Side-chain recognition between a nanobody and a cyanovirin-N domain

The target was a cyanovirin-N domain-containing protein from Alternaria sect. Alternaria: MKLHFAISCLAIATTTQAASYWCKCTGGSDVDIAGITYSCCSNGVSIPNKGTLTGQFFNKHKDCVVDAGSPLDVTSNSFANCCRGDPRAKLNGAQCNPN

The starting binder was a nanobody, numbered here sequentially along its chain: QVQLQESGGGLVQAGGSLRLSCAASGSLSSFFLTGWYRQAPGKEREFVAGIFDNGFTLYADSVKGRFTISRDNAKNTVYLQMNSLKPEDTAVYYCAVVPRGGRPAFSPSVANFSYWGQGTQVTVSS

Backbone model:
Amino acid sequence: MKLHFAISCLAIATTTQAASYWCKCTGGSDVDIAGITYSCCSNGVSIPNKGTLTGQFFNKHKDCVVDAGSPLDVTSNSFANCCRGDPRAKLNGAQCNPN
Amino acid sequence: QVQLQESGGGLVQAGGSLRLSCAASGSLSSFFLTGWYRQAPGKEREFVAGIFDNGFTLYADSVKGRFTISRDNAKNTVYLQMNSLKPEDTAVYYCAVVPRGGRPAFSPSVANFSYWGQGTQVTVSS
Repeated sequence: MKLHFAISCLAIATTTQAASYWCKCTGGSDVDIAGITYSCCSNGVSIPNKGTLTGQFFNKHKDCVVDAGSPLDVTSNSFANCCRGDPRAKLNGAQCNPN
Repeated sequence: QVQLQESGGGLVQAGGSLRLSCAASGSLSSFFLTGWYRQAPGKEREFVAGIFDNGFTLYADSVKGRFTISRDNAKNTVYLQMNSLKPEDTAVYYCAVVPRGGRPAFSPSVANFSYWGQGTQVTVSS
């Protein structure tokens, strides 16, 4: 009777299948939507109990791609809080979508 | 401290072109945003064009397709190529920079920059 050492480690998260979100500020001029999305993406948004999340800004789409380390609604609300962070620009929120 | 010097303004006929330059005493790539703003008599200063630290560019709708912002990091200079000029483009044009740091959100349209150039006059005759 031979013992098999079970190699259980199938779940390789390194498969690059980690979900991403595409986030963009909403509710303002096109200049401010793009500029504030860029600045929130580059400077980072605060995620509750997880610290600061930065992303990759894609110039063609003018949106921020972030890792989906938190639920979509948590990430979207946190990005929205950053978008509202300049009250003179009067942005009202954000929209994040699964990649 | 940062010093900015604009040049290239002048008088031009409608349909003509000008190229504005803004030379900086510090490295332009180290600033979060470098922008061109303009102010006509009796009006508020308004955003014209900007270039972010990663090279992303933005334009006001009134100049989109006619103006091009670019940066030469070796010369520490940002440019505004202005084509198809109209009389409504007549204004003093200012270069401005935003250093890194501060708050995460930054509005390009709110002209509250830390460092401004002296301005250069652009006059477009009809």

The site centred on a helical stretch of the target that included Val31, Asp32, Ala34, Gly35, Tyr38, Ser39 and Asn43. Target Phe57, Asn59 and Lys62 lay near the binder's CDR2 loop, and target Cys82, Gly85, Asp86 and Arg88 near CDR3. Every structure and every statement about binding below came from computation, not measurement. Each variant was compared with the parent sequence, the best design up to that point, and mutations always refer to the binder.

The first variant changed Leu58 to Gly in CDR2, where the leucine rested against target Ala34. The mutation was predicted to weaken binding greatly. Glycine only grazed target Val31, and binder Asn54 lost its hydrogen bonding to target Tyr38. Removing the side chain probably took away a hydrophobic support and loosened the loop.

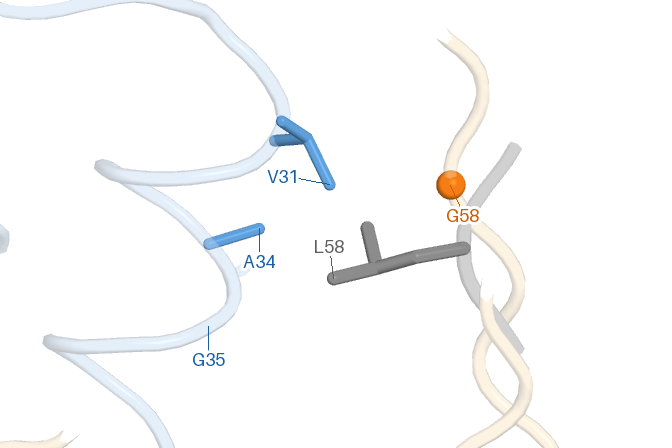
Leu58 to Gly near target Val31, Ala34 and Gly35, with the old side chain gray, the new one orange and the target's residues blue. Only one of the repeated predictions is pictured each time, with dashes for its possible hydrogen bonds; only those that persist from model to model count as bonds in the text.

Phe32 to Ser in CDR1 was paired with Pro108 to His in CDR3. The phenylalanine had covered target Tyr38, Ser39, Ser42 and Asn43, and the proline target Val31 and Gly35. So edited, the binder was expected to bind less strongly. The pose shifted, serine made no lasting contact, and histidine lay against target Arg88. Both original packing interactions were gone, and either loss could have been responsible.

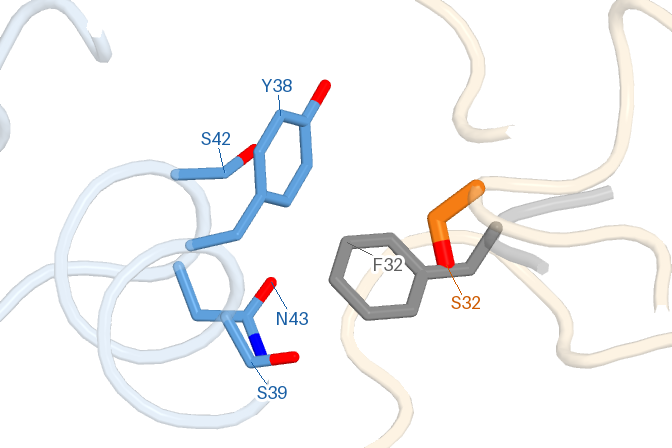
Phe32 to Ser beside target Tyr38, Ser39, Ser42 and Asn43.

Leu58 to Phe came with Ser109 to Tyr, replacing the leucine on target Ala34 and a CDR3 serine hydrogen-bonded to target Asp32. All told, the variant was computed to bind much more weakly. In a shifted pose, the phenylalanine met target Val31, while the tyrosine left Asp32 and brushed target Arg88. One or both rings may have been too bulky.

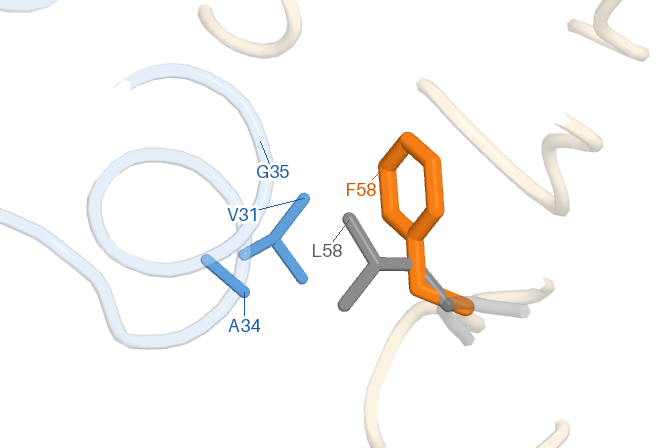
Leu58 to Phe near target Val31, Ala34 and Gly35.

Phe32 to Ile, at the contact spanning target Tyr38 to Asn43, was combined with Phe52 to Tyr, at a CDR2 ring touching target Gly35 and Tyr38. The pair improved predicted binding and became the parent sequence. Isoleucine kept hold of target Tyr38 and Ser39, tyrosine stayed against Tyr38, and binder Ser107 gained a backbone hydrogen bond to target Asp86. CDR3 may have settled more favorably, but neither mutation could be credited separately.

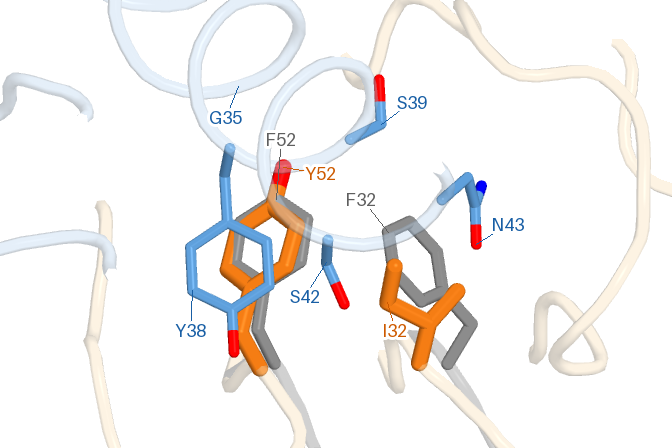
Phe32 to Ile and Phe52 to Tyr with target Gly35, Tyr38, Ser39, Ser42 and Asn43.

Ala105 to Gly removed a CDR3 methyl group that sat against target Cys82 and Gly85. With this change, the binder was expected to bind about as strongly, and the parent sequence was kept. Glycine lightly touched target Ile36, Ser39, Cys40 and Cys82, so the methyl apparently contributed little.

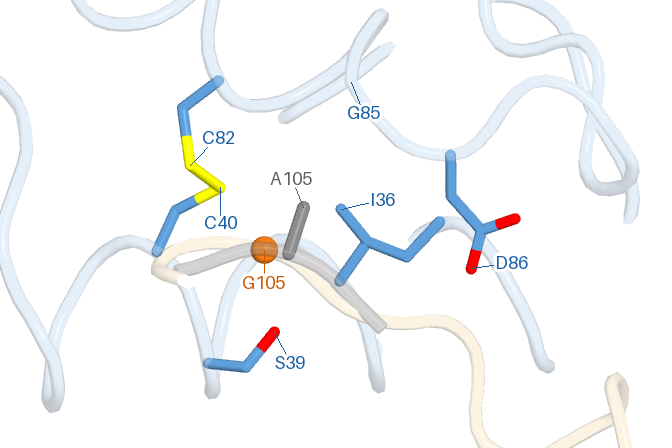
Ala105 to Gly among target Ile36, Ser39, Cys40, Cys82, Gly85 and Asp86.

Gly101 to Arg and Arg103 to Gly moved a positive charge along CDR3. Gly101 had skimmed target Asn43, while Arg103 had a backbone hydrogen bond to that residue and a salt bridge to target Asp86. Overall, the variant was predicted to bind more weakly. The new arginine bonded to Asn43 through its backbone, and Gly103 had no stable partner. The lost salt bridge was a plausible cause, though relocating a glycine could also have reshaped the loop.

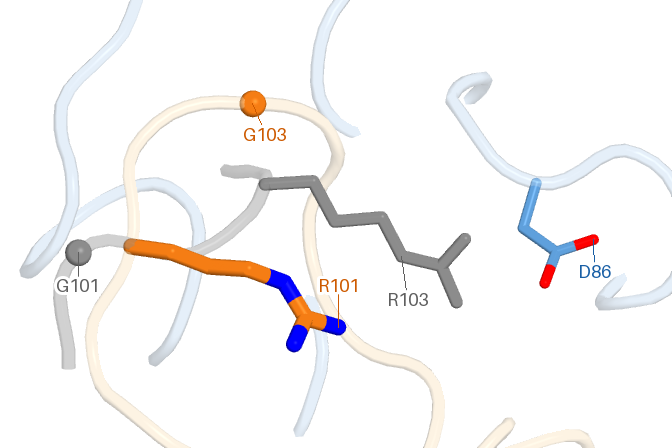
Arg103 to Gly and Gly101 to Arg, with target Asp86.

Ala105 to Pro and Ser109 to Phe altered the contact with target Cys82 and Gly85 and the hydrogen bonding to target Asp32, respectively. Together they sharply weakened modelled binding. Proline still touched Cys82, and phenylalanine lay over target Val31 and Asp32 without bonding to them. A nonpolar ring is a poor partner for a carboxylate, although proline's rigid backbone may have shared the blame.

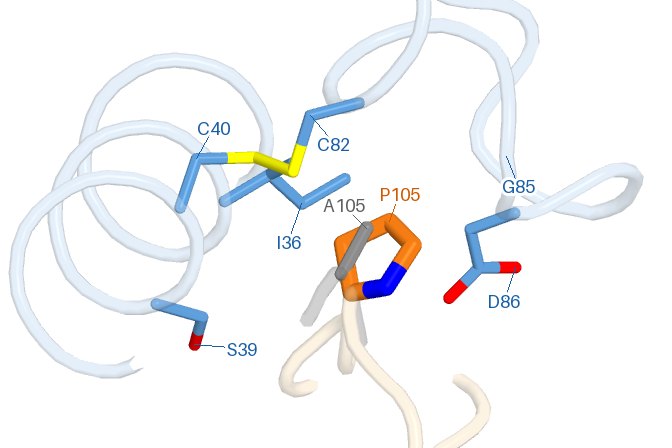
Ala105 to Pro near target Ile36, Ser39, Cys40, Cys82, Gly85 and Asp86.

Asp53 to Arg reversed the charge of a CDR2 residue hydrogen-bonded to target Tyr38. A binder carrying it was expected to bind far less strongly. Arginine bonded to Tyr38 only through its backbone, and neighboring Asn54 lost its side-chain bond to the same tyrosine. A short carboxylate can accept a hydrogen bond from a tyrosine hydroxyl, a role the long, positive arginine presumably could not fill.

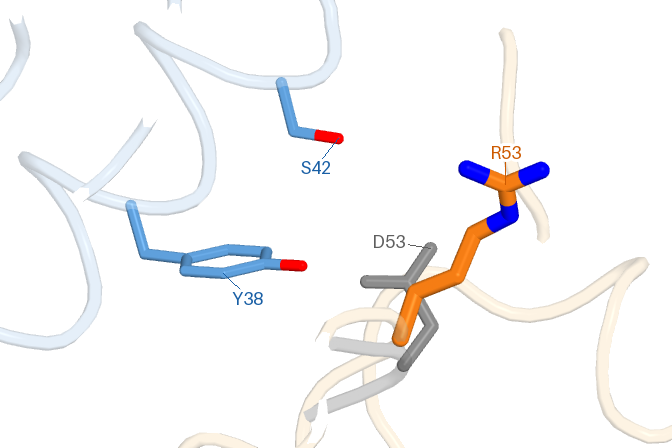
Asp53 to Arg beside target Tyr38 and Ser42.

Pro104 to Gly was made together with Ala105 to Gly. The proline's backbone had bonded to target Ser39 and Cys40, and the alanine had touched target Cys82 and Gly85. On balance, the variant was predicted to bind no differently. Gly104 bonded to target Asn43 instead, and Gly105 stayed in light contact, suggesting that this part of CDR3 could trade one backbone partner for another.

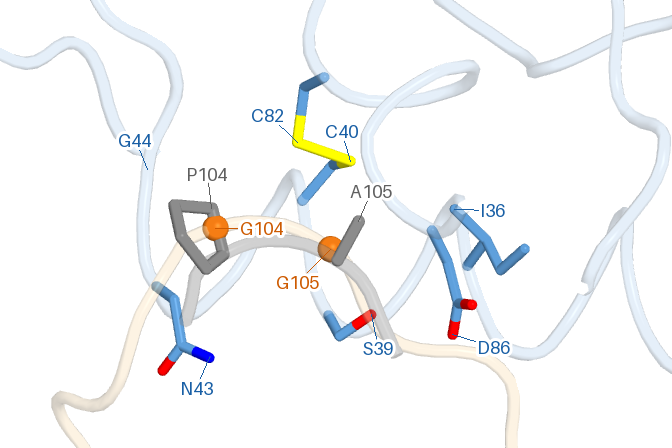
Pro104 to Gly and Ala105 to Gly near target Ser39, Cys40, Asn43 and Cys82.

Phe106 to Arg replaced a CDR3 residue that leaned on target Ser39 and bonded to it through the backbone. The mutation had essentially no effect on computed binding. Arginine came near the like charge of target Arg88, while binder Tyr52 gained a hydrogen bond to the backbone of target Gly35. Gains and losses may have cancelled.

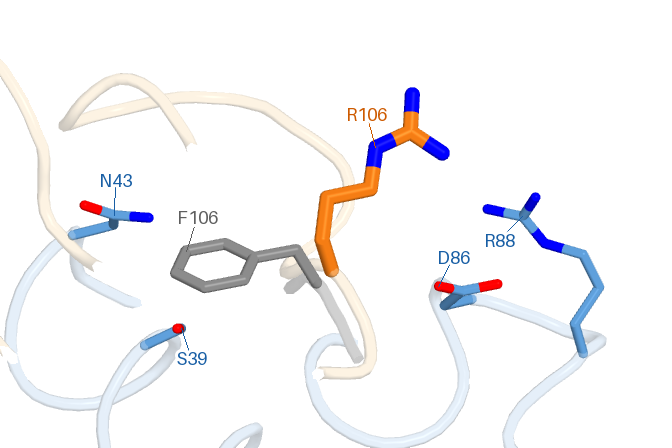
Phe106 to Arg with target Ser39, Asn43, Asp86 and Arg88.

Pro104 to Gly was then made alone, at the backbone contact with target Ser39 and Cys40. The resulting binder was expected to bind about as strongly as the parent sequence. Glycine again bonded to target Asn43, so the proline ring seemed dispensable.

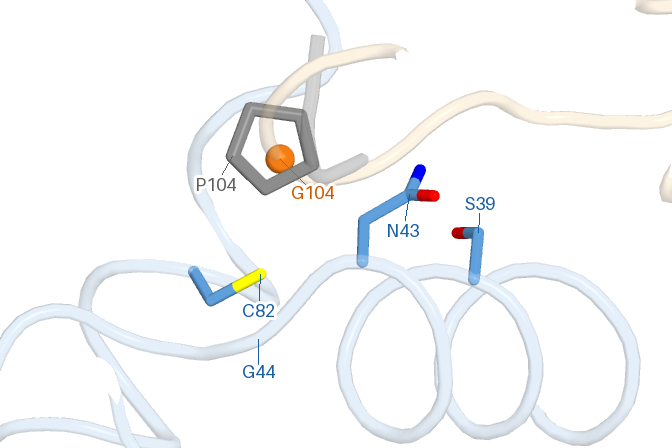
Pro104 to Gly near target Ser39, Asn43, Gly44 and Cys82.

The same Pro104 to Gly mutation was joined by Ile32 to Arg, where isoleucine had rested on target Tyr38 and Ser39. Taken as a whole, the variant was predicted to bind no differently. Arginine lay along target Tyr38 and Ser42, and both new residues bonded to target Asn43. Since the glycine alone was neutral, the arginine probably just exchanged one set of contacts for an equivalent one.

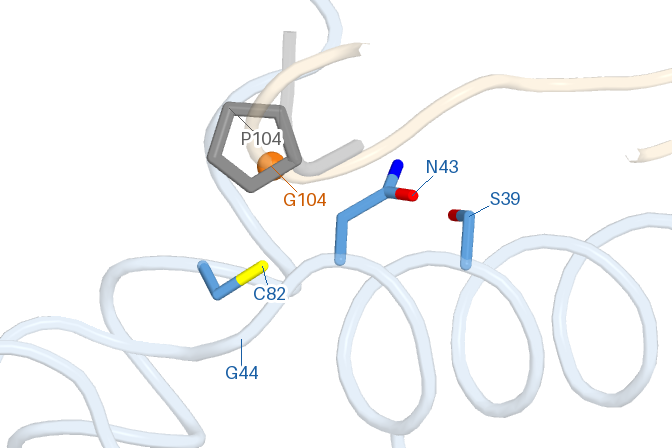
Pro104 to Gly, from the variant with Ile32 to Arg, near target Ser39, Asn43, Gly44 and Cys82.

Leu58 to Trp accompanied Pro104 to Asn. In this parent sequence, the leucine touched target Val31 and Ala34, and the proline bonded to target Ser39 and Cys40. The mutations severely weakened predicted binding, and no reliable complex emerged. With no contacts to inspect, the cause remained uncertain, but tryptophan was the likelier suspect because position 104 had already tolerated change.

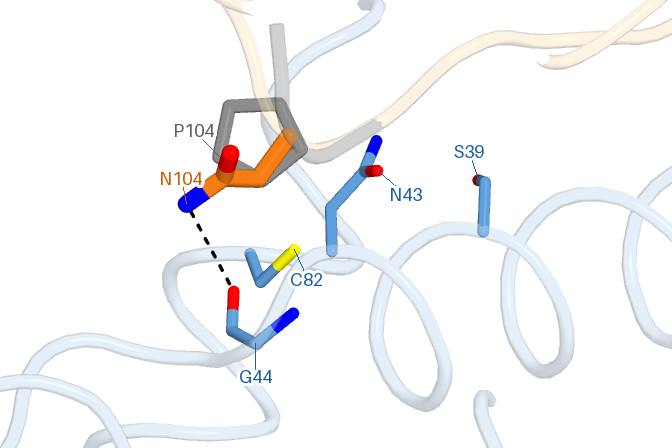
Pro104 to Asn, from the variant with Leu58 to Trp, near target Ser39, Asn43, Gly44 and Cys82.

Tyr52 to Glu put a carboxylate in place of the ring lying against target Tyr38. With this mutation, the binder was expected to bind far less strongly, and it could not be placed on the target with confidence. Phenylalanine and tyrosine had both served here, suggesting a need for an aromatic surface and a high cost for burying charge.

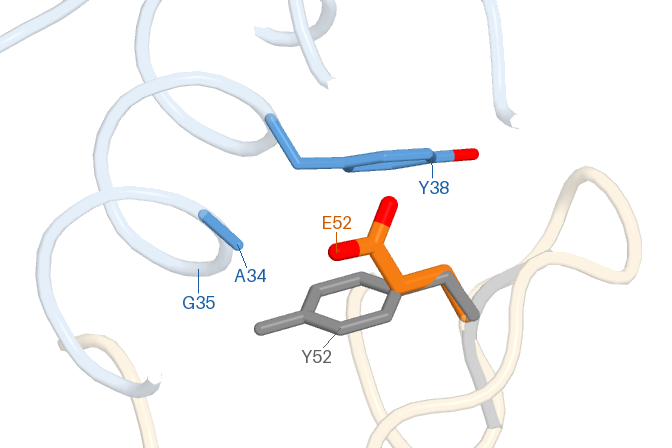
Tyr52 to Glu, laid onto the earlier design's pose, with target Ala34, Gly35 and Tyr38.

Pro104 to Arg introduced a long side chain at the backbone contact with target Ser39 and Cys40. All told, the variant was computed to bind no differently. Arginine preserved those bonds and added others to target Asn43, Gly44 and Thr52. The extra contacts did not account for the flat result, though immobilizing a flexible, well-hydrated side chain may have offset them.

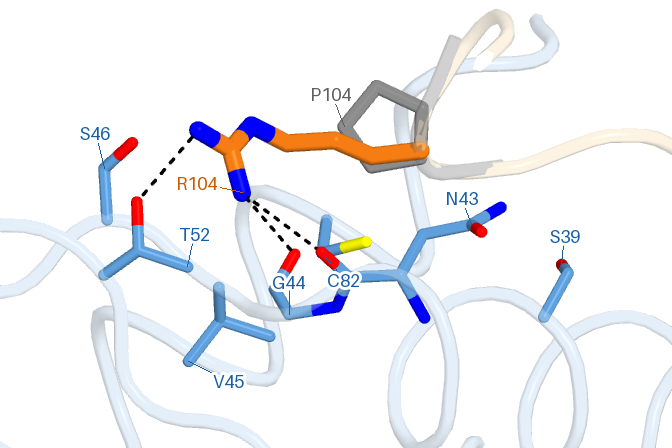
Pro104 to Arg with target Ser39, Asn43, Gly44 and Thr52.

Ile32 to Leu, on target Tyr38 and Ser39, was paired with Gly55 to Asp, at a CDR2 position just within reach of target Asn59. The mutations left predicted binding about the same. Leucine made the same contacts as isoleucine, as might be expected of an isomer, and aspartate remained peripheral.

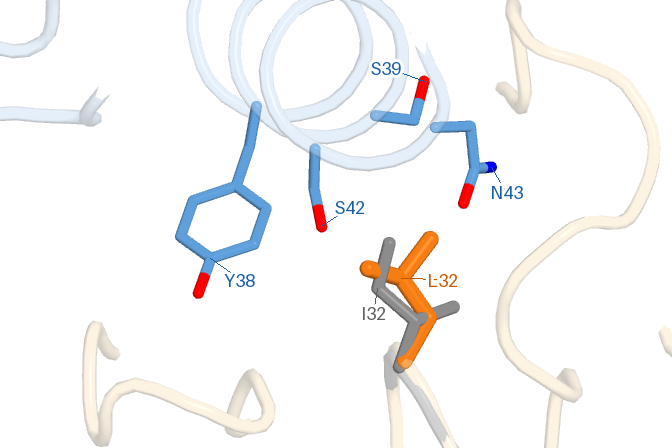
Ile32 to Leu beside target Tyr38, Ser39, Ser42 and Asn43.

Ile32 to Glu placed an acidic side chain at that same contact with target Tyr38 and Ser39. Edited in this way, the binder was expected to bind more strongly, and it became the parent sequence. Glutamate kept the packing and added hydrogen bonds to target Ser39 and Asn43, while binder Pro104 gave up its backbone bonds and settled against target Gly85 and Asp86. Glutamate's methylenes and polar tip probably suited this mixed surface better than leucine, which cannot form side-chain hydrogen bonds, or arginine, which had bonded to Asn43 but not Ser39.

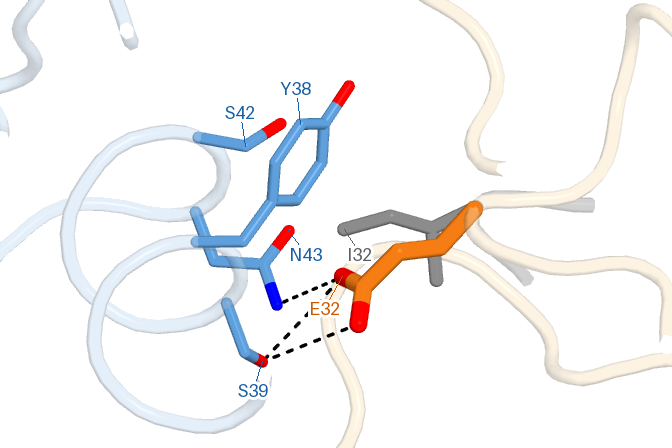
Ile32 to Glu beside target Tyr38, Ser39, Ser42 and Asn43.

Gly102 to Thr and Pro108 to Phe changed a CDR3 glycine that grazed target Asn43 and the proline nestled against target Val31, Asp32 and Gly35. Overall, the variant was predicted to bind much more weakly, and it yielded no dependable pose. As with the earlier histidine, a larger ring may not have fitted so close to the helix, but the threonine could also have distorted the loop.

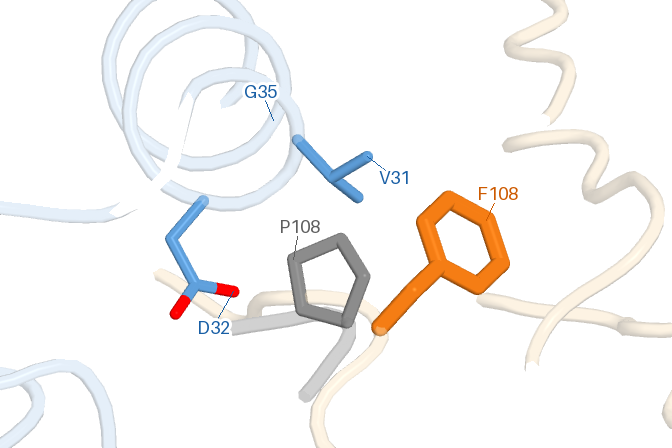
Pro108 to Phe near target Val31, Asp32 and Gly35.

Ser109 to Tyr, made alone, replaced the serine whose backbone and hydroxyl both bonded to target Asp32. The mutation greatly weakened predicted binding. Tyrosine rested on target Val31 and Asp32 without those bonds, and binder Phe106 lost its backbone bond to target Ser39. The small hydroxyl side chain therefore appeared important, and its loss could have sufficed to explain both earlier variants with a ring here.

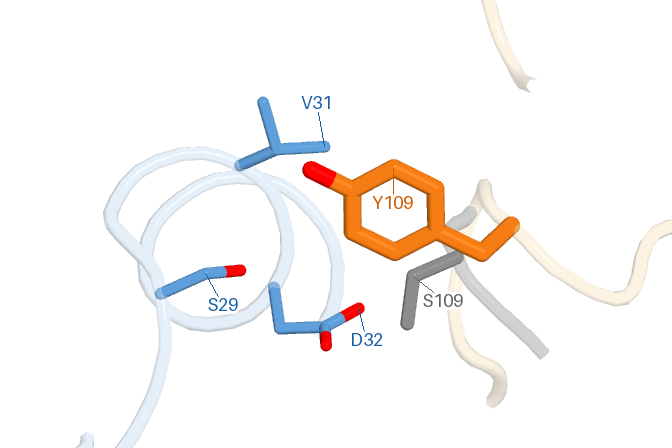
Ser109 to Tyr with target Ser29, Val31 and Asp32.

The best design differed from the start by Phe32 to Glu and Phe52 to Tyr. It had a confidently modelled interface and was predicted to bind far more strongly than the starting nanobody: QVQLQESGGGLVQAGGSLRLSCAASGSLSSFELTGWYRQAPGKEREFVAGIYDNGFTLYADSVKGRFTISRDNAKNTVYLQMNSLKPEDTAVYYCAVVPRGGRPAFSPSVANFSYWGQGTQVTVSS

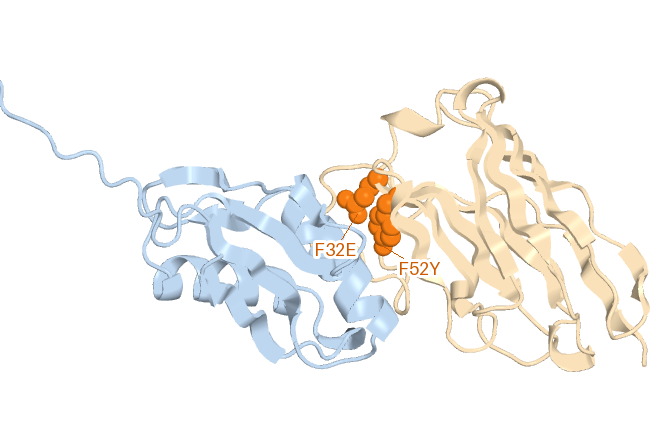
The final complex, with the target pale blue, the binder pale orange and the side chains that differ from the start as orange spheres.

The predictions favored a binder that surrounded target Tyr38 with an aromatic ring at position 52, a short hydrogen-bond acceptor in Asp53, and the unchanged Asn54 and Phe56. At binder position 32 they favored glutamate, which combined packing with hydrogen bonds to target Ser39 and Asn43. Target Val31, Ala34 and Gly35 were best met by the moderately sized, nonpolar Leu58 and Pro108, although Pro108 was never mutated alone. Target Asp32 was best met by small hydroxyl side chains, with Ser109 supported by Ser107.

The predictions argued against glycine at binder position 58, glutamate at 52, arginine at 53 and aromatic rings at 109. Less certainly, they also disfavored large rings at 58 and 108 and moving the arginine from 103 to 101. Positions 104 to 106 tolerated several mutations without predicted gain, even when new contacts formed.